The target is glutathione S-transferase from Euplotes crassus.

Target sequence: MSLIFWHDPISEPSRTVYYVIKKLGIEHELKQVAIVKDTRTEEFKKDVNPAGLIPVIKHDDQFIYESSTIIRYLLDAFDPEEVLLPRTDLKERAKVDYWLSWRNTTYRPASDTAIMKMIVNPMFLGADKPSEEECKALVKATQDELAVIEAAVTDKPYLAGDHLTIADVYLYNEILEGHHLFKLELDGKVKEWFDRVNEDEIVKELTDVLLEILASM

Starting minibinder: MSSLEEFAKAIREYLIEEKGLSPNDELTMSELYDFVAEALSELEKKGIPNDKNEKIVAFILSRRQ

In silico complex, binder last:
């Protein structure tokens, strides 16, 4: 059995895949690549991923793309405990799966809009920077989505219940990015949950790698 | 002007002058990534490398997946 993993520590979905690999102790070959610079070349698209994106794994002779697909694949195939993502108990599975879907359909539209308007369009296309008032409104739209997380962790320590699941790691990494890119504020029960997820040794290790990179900037 | 701002300006100028882009263009993220990758390659050929600034740009664009 062989596993190759294409990774960049600055990529929030890539860090979640690496969390699973480390948590399960999966023997692997790490291929560290630079997002955009390395992943958009003709060679990468031909040999690794036609979409020019990471994370990517290759398990034996098969490439698997998309972080939520990779996470489910690795956990379903290699986690005998079924704690991070249940596969036998469908009701418990649904509690975890909800958050993977919620990230893609609810959190990302708001956060992508904020980042595109506040940072990407001005920086790379020369668009006018939004006013301070408009920036606050864009951040608030993403900030308001955290109310769903707050409700979930008011009476429970983690998103899906009493123990950490992959939902917590996936959303932790997403929120970590928002905090650093556009000053997403963390307070109350969300901050308590966020800090609790960071107490996981693997989450902390991967976060500290990112923070070292950001500090060197 | 900060080093990042100068680097971003160089990328933007390449995109405007060589690719004909404007603030009103509606690009997919894939198209934007490809354009920025091309700009980074061009700046490297001109001896304008800055590993820190390239990592900041990659972090800003790391949203997809």
């Amino acid at each position: 059995m062989s596993l190759i993993f294409w990774h960049d520590p600055i990529s929030e979905p890539s860090r979640t895949v690496y969390y699973v690999i480390k948590k399960l102790g999966i023997e692997h070959e790490l291929k560290q690549v630079a997002i955009v610079k390395d992943t958009r070349t003709e060679e990468f698209k031909k040999d690794v991923n036609p979409a020019g994106l990471i994370p990517v794994i290759k398990h034996d002779d098969q490439f698997i793309y998309e972080s939520s697909t990779i996470i489910r694949y690795l956990l379903d195939a290699f986690d005998p405990e079924e704690v991070l993502l249940p596969r036998t108990d469908l009701k418990e599975r649904a509690k975890v799966d909800y958050w993977l879907s919620w990230r893609n359909t609810t959190y990302r539209p708001a956060s992508d809009t904020a980042i595109m308007k506040m940072i990407v369009n001005p920086m790379f296309l020369g668009a006018d920077k939004p006013s301070e008032e408009e920036c606050k409104a864009l951040v608030k739209a993403t900030q308001d989505e955290l109310a769903v997380i707050e409700a979930a962790v008011t009476d429970k320590p983690y998103l899906a219940g009493d123990h950490l699941t992959i939902a917590d790691v996936y959303l932790y990494n997403e929120i970590l990015e928002g905090h650093h890119l556009f000053k997403l504020e963390l307070d109350g029960k969300v901050k308590e949950w966020f800090d609790r997820v960071n107490e996981d040794e693997i989450v902390k290790e991967l976060t500290d790698v990112l923070l070292e990179i950001l500090a060197s900037m | 002007m900060s080093s990042l701002e100068e680097f971003a300006k160089a990328i933007r100028e390449y995109l405007i002058e060589e690719k004909g882009l404007s603030p009103n263009d509606e690009l997919t993220m894939s198209e934007l990534y490809d354009f920025v990758a091309e700009a980074l390659s061009e700046l490297e050929k001109k001896g304008i490398p800055n590993d820190k600034n390239e990592k900041i740009v990659a972090f800003i664009l790391s949203r997809r997946q």

All structures and binding outcomes here are computed predictions, and none has been measured in an experiment.

How would you describe the impact of S30N on binding?

Prediction: Negligible, most likely. In the binder's second helix, Ser30 hydrogen-bonds to target Arg40 through both side chain and backbone. Asparagine keeps only the backbone bond, while binder Glu44 gains a salt bridge to target Lys37. The hydroxyl appears dispensable. The starting design remains the parent, on which variants are built until one improves on it.

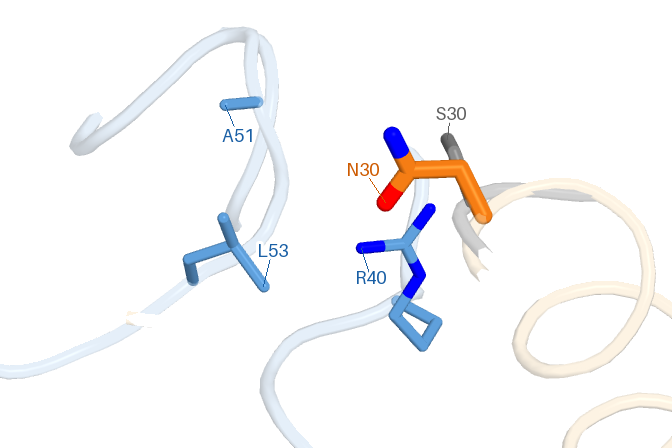
S30N beside target Arg40 and Leu53, with the old side chain gray, the new one orange and target residues blue. Dashes in these pictures mark polar contacts in a single prediction; only those that persist from model to model count as bonds in the text.

Is the P23T variant a stronger binder?

Prediction: No, it binds about as well. Pro23, in a binder loop, rests against target Gly126 and Ala127. Threonine keeps these neighbors and reaches target Leu125, but binder Leu21 loses touch with that leucine, so the exchange may simply be even.

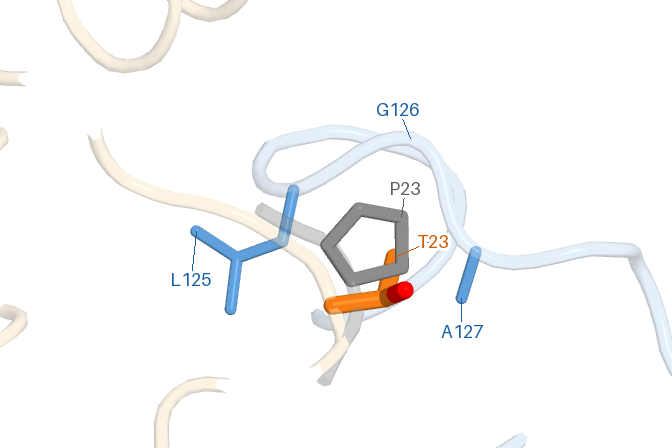
P23T with target Leu125, Gly126 and Ala127.

We only have budget for variants that improve binding. Does F59L qualify?

Prediction: It doesn't; binding is flat. From the binder's third helix, Phe59 nestles among target Ile10, Glu177, His180, Leu181, Leu210 and Leu214. The smaller leucine reaches only Ile10 and Leu181, and binder Val36 and Leu61 come away from target Phe124. The contacts don't explain why so much lost packing is tolerated.

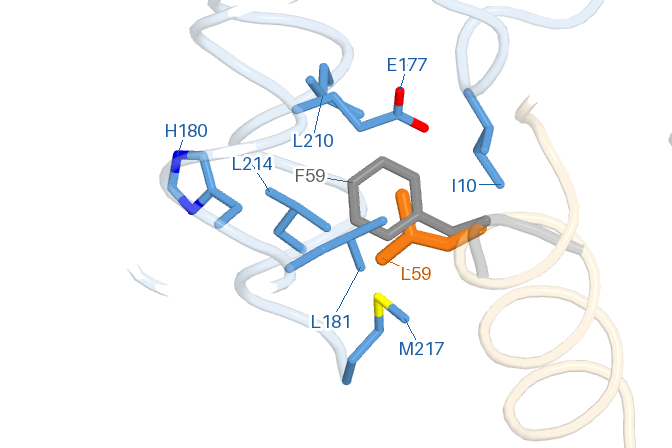
F59L among target Ile10, His180, Leu181, Leu210 and Leu214.

Put plainly, do P23S and I56L together help or harm binding?

Prediction: Neither, really. In the binder's loop, Ser23 keeps proline's contact with target Ala127, loses Gly126 and forms a backbone-to-backbone hydrogen bond with Leu125, which binder Leu21 no longer touches. In the third helix, Leu56 meets target Met217 as isoleucine does, a like-for-like hydrophobic swap.

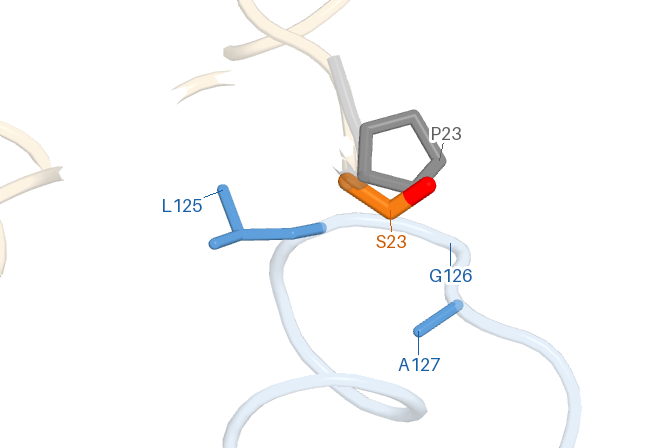
P23S with target Leu125, Gly126 and Ala127.

Should we expect F59N to leave binding intact, or change it?

Prediction: Leave it intact. Of the ring's packing partners, asparagine retains only target Ile10, though it hydrogen-bonds to His180. Binder Leu15, Tyr33 and Gln65 also lose contact with target Phe124, Leu53 and Pro55, respectively. With both leucine and asparagine tolerated, Phe59 seems less important than its snug fit suggests.

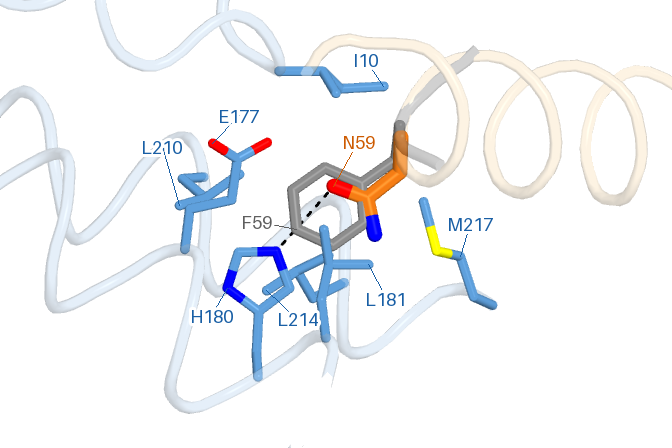
F59N among target Ile10, Glu177, His180 and Leu181.

What impact would you expect L15M to have on binding?

Prediction: Negligible, most likely. Leu15, in the binder's first helix, leans on target Phe124, which the more flexible methionine only grazes. Binder Arg12 shifts its packing from target Leu125 to Met123, and binder Leu21 and Gln65 let go of target Leu125 and Pro55. Close packing at position 15 looks optional.

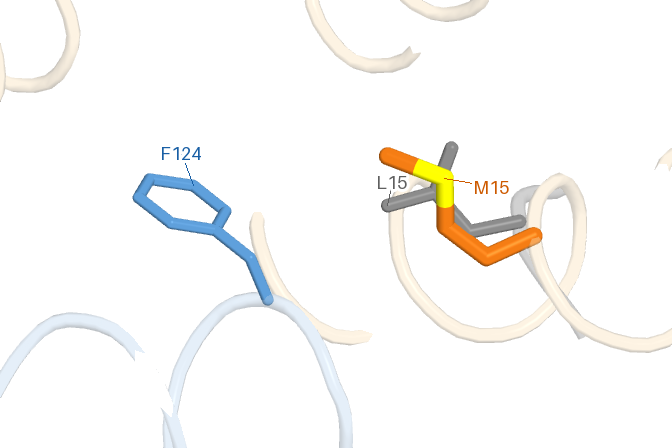
L15M beside target Phe124.

Does L21K make a stronger binder?

Prediction: No, it binds about as well. Leu21 makes a hydrophobic contact from the binder's loop to target Leu125, whereas the charged lysine finds no lasting partner. Contacts with target Gly126, Phe124 and Pro55 drop out elsewhere, but binder Leu4 and Arg12 settle against target Met123, perhaps compensating.

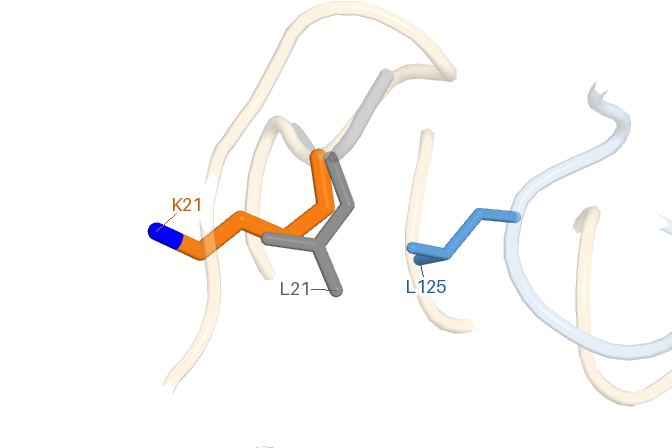
L21K beside target Leu125.

If we can only afford changes that improve binding, does Q65K qualify?

Prediction: It doesn't; binding stays level. Gln65, the binder's last residue, lies against target Pro13, Leu53, Ile54 and Pro55. Lysine leaves these for Glu66, its backbone still bonded to Ser67. Elsewhere, the backbone of binder Arg64 gains hydrogen bonds to target Arg103 and Arg108. The tail seems to find a different but equivalent arrangement.

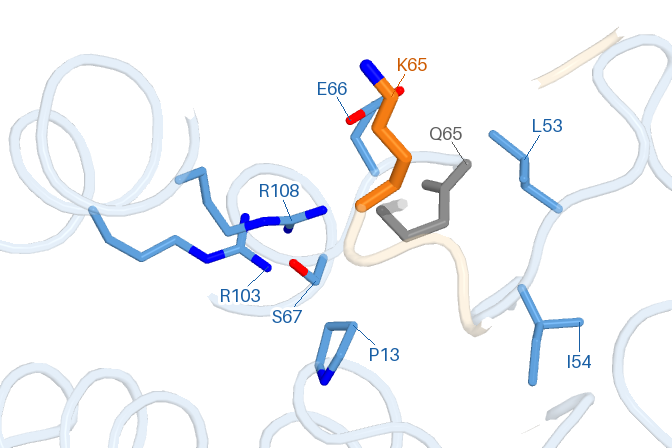
Q65K with target Pro13, Leu53, Ile54, Glu66 and Ser67.

Does pairing I11L with K52Q help binding or harm it?

Prediction: Neither, really. In the binder's first helix, Leu11 takes over isoleucine's contact with target Phe124, although binder Arg12 loses that ring. In the third helix, Gln52 keeps lysine's hydrogen bond to the backbone of target Ser216 and also touches Met217. Each replacement appears able to do the old job.

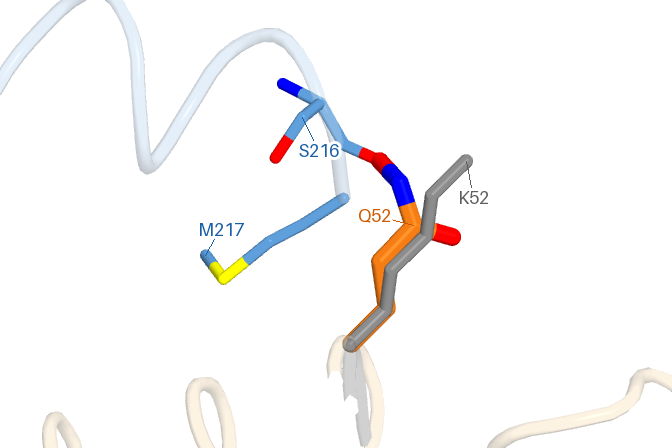
K52Q beside target Ser216 and Met217.

Will R12K with V36I leave binding intact, or change it?

Prediction: Leave it intact. Arg12, in the binder's first helix, hydrogen-bonds to the backbone of target Met123 and lies along Phe124, Leu125 and Gly126. Lysine keeps only Phe124. In the second helix, binder Ile36 touches that ring just as valine does. Arginine's wider reach seems unnecessary, at least in this pairing.

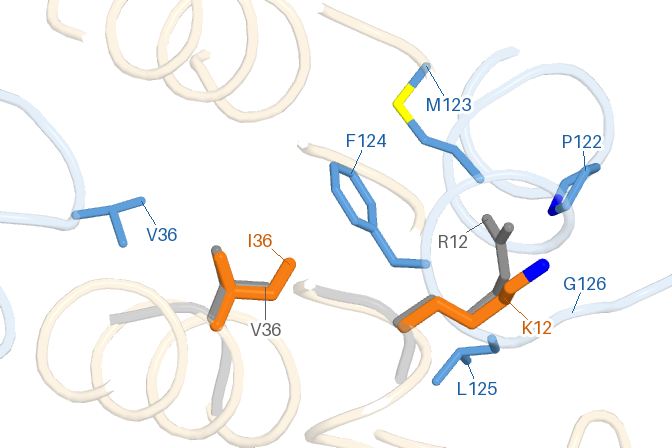
The binder's R12K and V36I with target Met123, Phe124, Leu125 and Gly126.

How would you describe the joint impact of E54K and R63Y?

Prediction: Negligible, most likely. In the binder's third helix, E54K turns a salt bridge with target Lys37 into a meeting of positive charges. In the tail, R63Y removes salt bridges to target Asp112, Glu174 and Glu177. Tyrosine, however, hydrogen-bonds to target Ser111 and Glu174 and fits against Ile115, Leu181 and Phe182. That packing may offset the lost charge pairs, but the two changes cannot be judged separately.

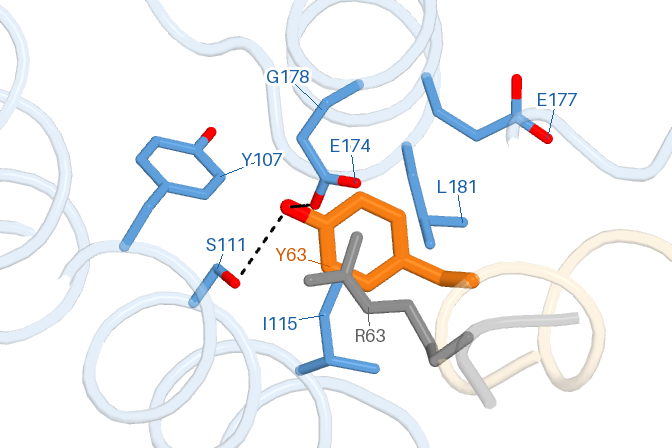
R63Y among target Ser111, Ile115, Glu174, Glu177 and Leu181.

Is the variant with L15A and Y33F a stronger binder?

Prediction: No, it binds about as well. In the binder's first helix, the short Ala15 hardly reaches leucine's partner, target Phe124. In the second, Phe33 sits against target Arg40 and Leu53 as tyrosine does, suggesting that the hydroxyl adds little. Some packing with target Ile35 and Leu125 also disappears without evident cost.

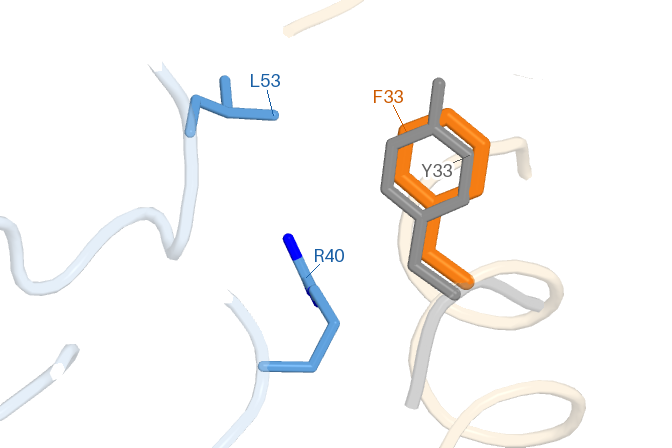
Y33F beside target Arg40 and Leu53.

On a budget reserved for better binding, does L27V with L61I qualify?

Prediction: It doesn't; binding is flat. Shortening binder loop residue Leu27 to valine removes its contact with target Leu125. In the third helix, Ile61 preserves leucine's hydrophobic contacts with target Val36, Val120 and Phe124. Gains elsewhere with target Lys37, Ile35 and Ile213 may balance packing lost by binder Arg12 and Leu15.

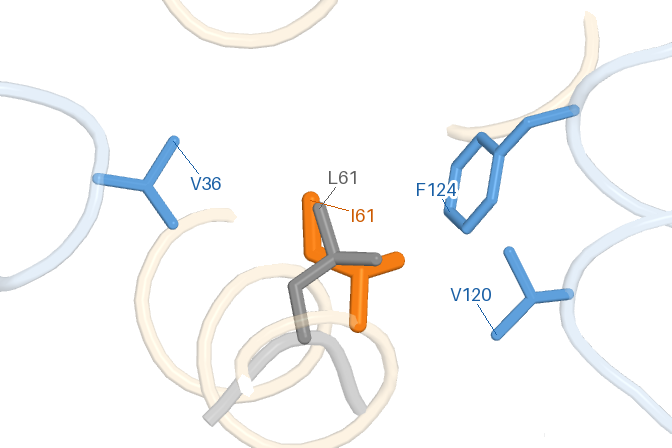
L61I with target Val36, Val120 and Phe124.

In plain terms, do S62D and Q65N together help or harm binding?

Prediction: They help. In the binder's tail, Ser62 only brushes the target, whereas aspartate hydrogen-bonds to target Ser11 and the backbone of Glu12 and touches Ile35. Asn65, shorter than glutamine, gives up target Pro13 and Leu53, keeps Ile54, Pro55 and Ser67, and adds a hydrogen bond to the Ile54 backbone.

The new bonds plausibly anchor the tail well enough to outweigh placing an acid near target Glu12 and Glu177, though neither change can be credited alone. Both are carried forward in the new parent.

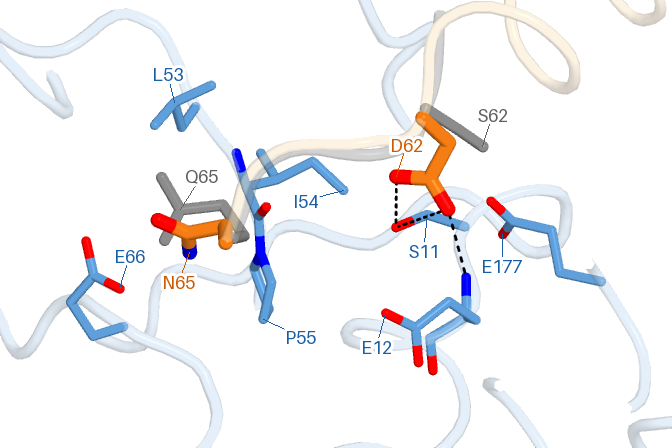
S62D and Q65N with target Ser11, Glu12, Ile54, Pro55 and Glu177.

Should we expect L21V and N53F to leave this parent's binding intact, or change it?

Prediction: Leave it intact. In the binder's loop, Val21 scarcely reaches leucine's partner, target Leu125, and binder Leu27 loses that contact too. Position 53, in the third helix, has no stable target contact as asparagine or phenylalanine, so the ring presumably has nothing to grip. Neither change is kept.

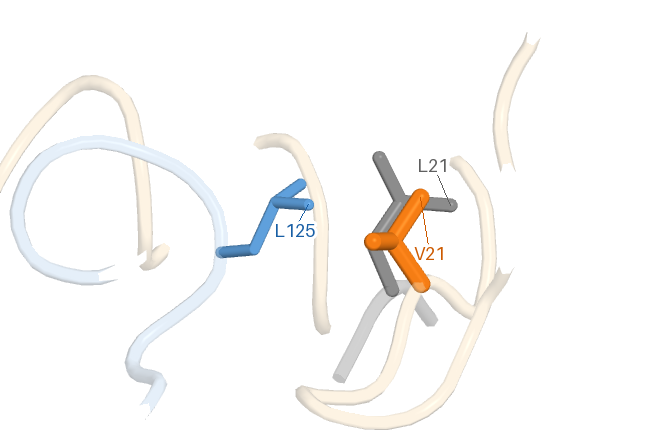
L21V beside target Leu125.

How would you describe the impact of Y33Q on binding?

Prediction: Positive, most likely. In the binder's second helix, glutamine keeps tyrosine's contact with target Arg40 and trades Leu53 for target Val36. Binder Ala58 gains target Ile10, and binder Asn65 hydrogen-bonds to target Glu66, while binder Asp62 loses both its bond to target Glu12 and its closeness to that negative charge. A slimmer, flexible side chain may let the interface settle better than a ring does. Y33Q joins the parent.

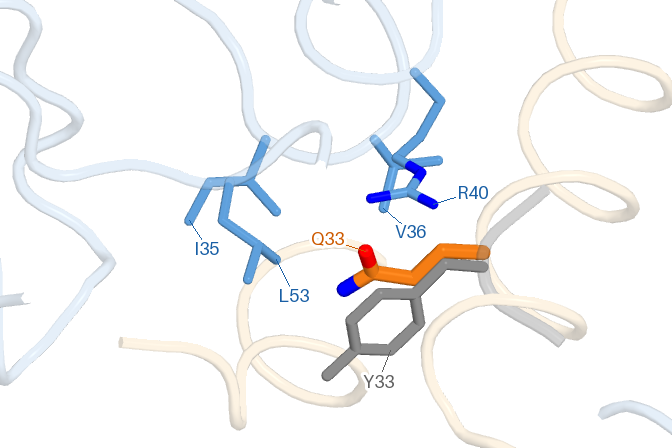
Y33Q with target Ile35, Val36, Arg40 and Leu53.

Is the variant with Q33E and K55W a stronger binder?

Prediction: No, it's a weaker binder. Binder Glu33 retains glutamine's contacts with target Val36 and Arg40 and adds a salt bridge to that arginine. In the third helix, Trp55 touches target Ile213 as lysine does. These contacts don't explain the decline. Partly burying a charge or accommodating a bulky ring could be costly, but neither change is tested alone. The parent stays.

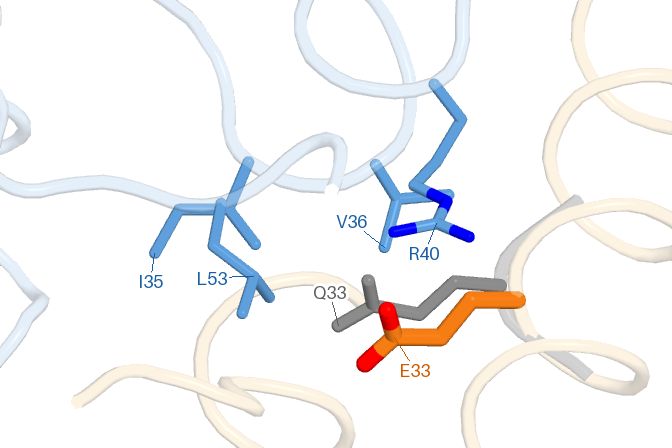
Q33E with target Ile35, Val36, Arg40 and Leu53.

The best design overall carries Y33Q, S62D and Q65N, and is predicted to be a far better binder than the start.

Final sequence: MSSLEEFAKAIREYLIEEKGLSPNDELTMSELQDFVAEALSELEKKGIPNDKNEKIVAFILDRRN

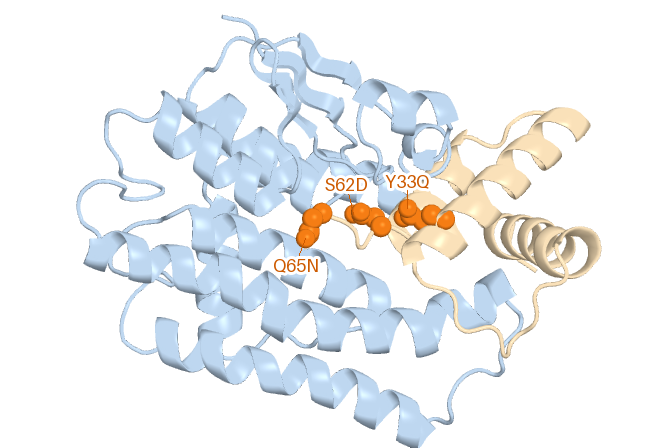
The final complex, with the target pale blue, the binder pale orange and the side chains of Gln33, Asp62 and Asn65 as orange spheres.

So what does this target want from a binder? The predictions favor short, hydrogen-bonding side chains in the tail, taken as a pair: Asp62 facing target Ser11, and Asn65 facing target Glu66 and Ser67. At binder position 33, beside target Val36 and Arg40, they favor glutamine over tyrosine.

Around these positions, the modelled interface rests on hydrophobic binder residues Ile11, Val57, Ile60 and Leu61, which cover the target patch of Ile119, Val120, Met123 and Phe124. Binder Asp34 and Glu54 supply acids for target Arg40, Lys45 and Lys37, and binder Arg63 pairs with target Asp112, although the charges at 54 and 63 can be replaced together without predicted loss.

The predictions give little reason to pursue similar hydrophobic swaps, or the changes tried at binder positions 15, 21, 23 and 59. They argue against combining Glu33 with Trp55, and against assuming that an extra salt bridge makes a better design.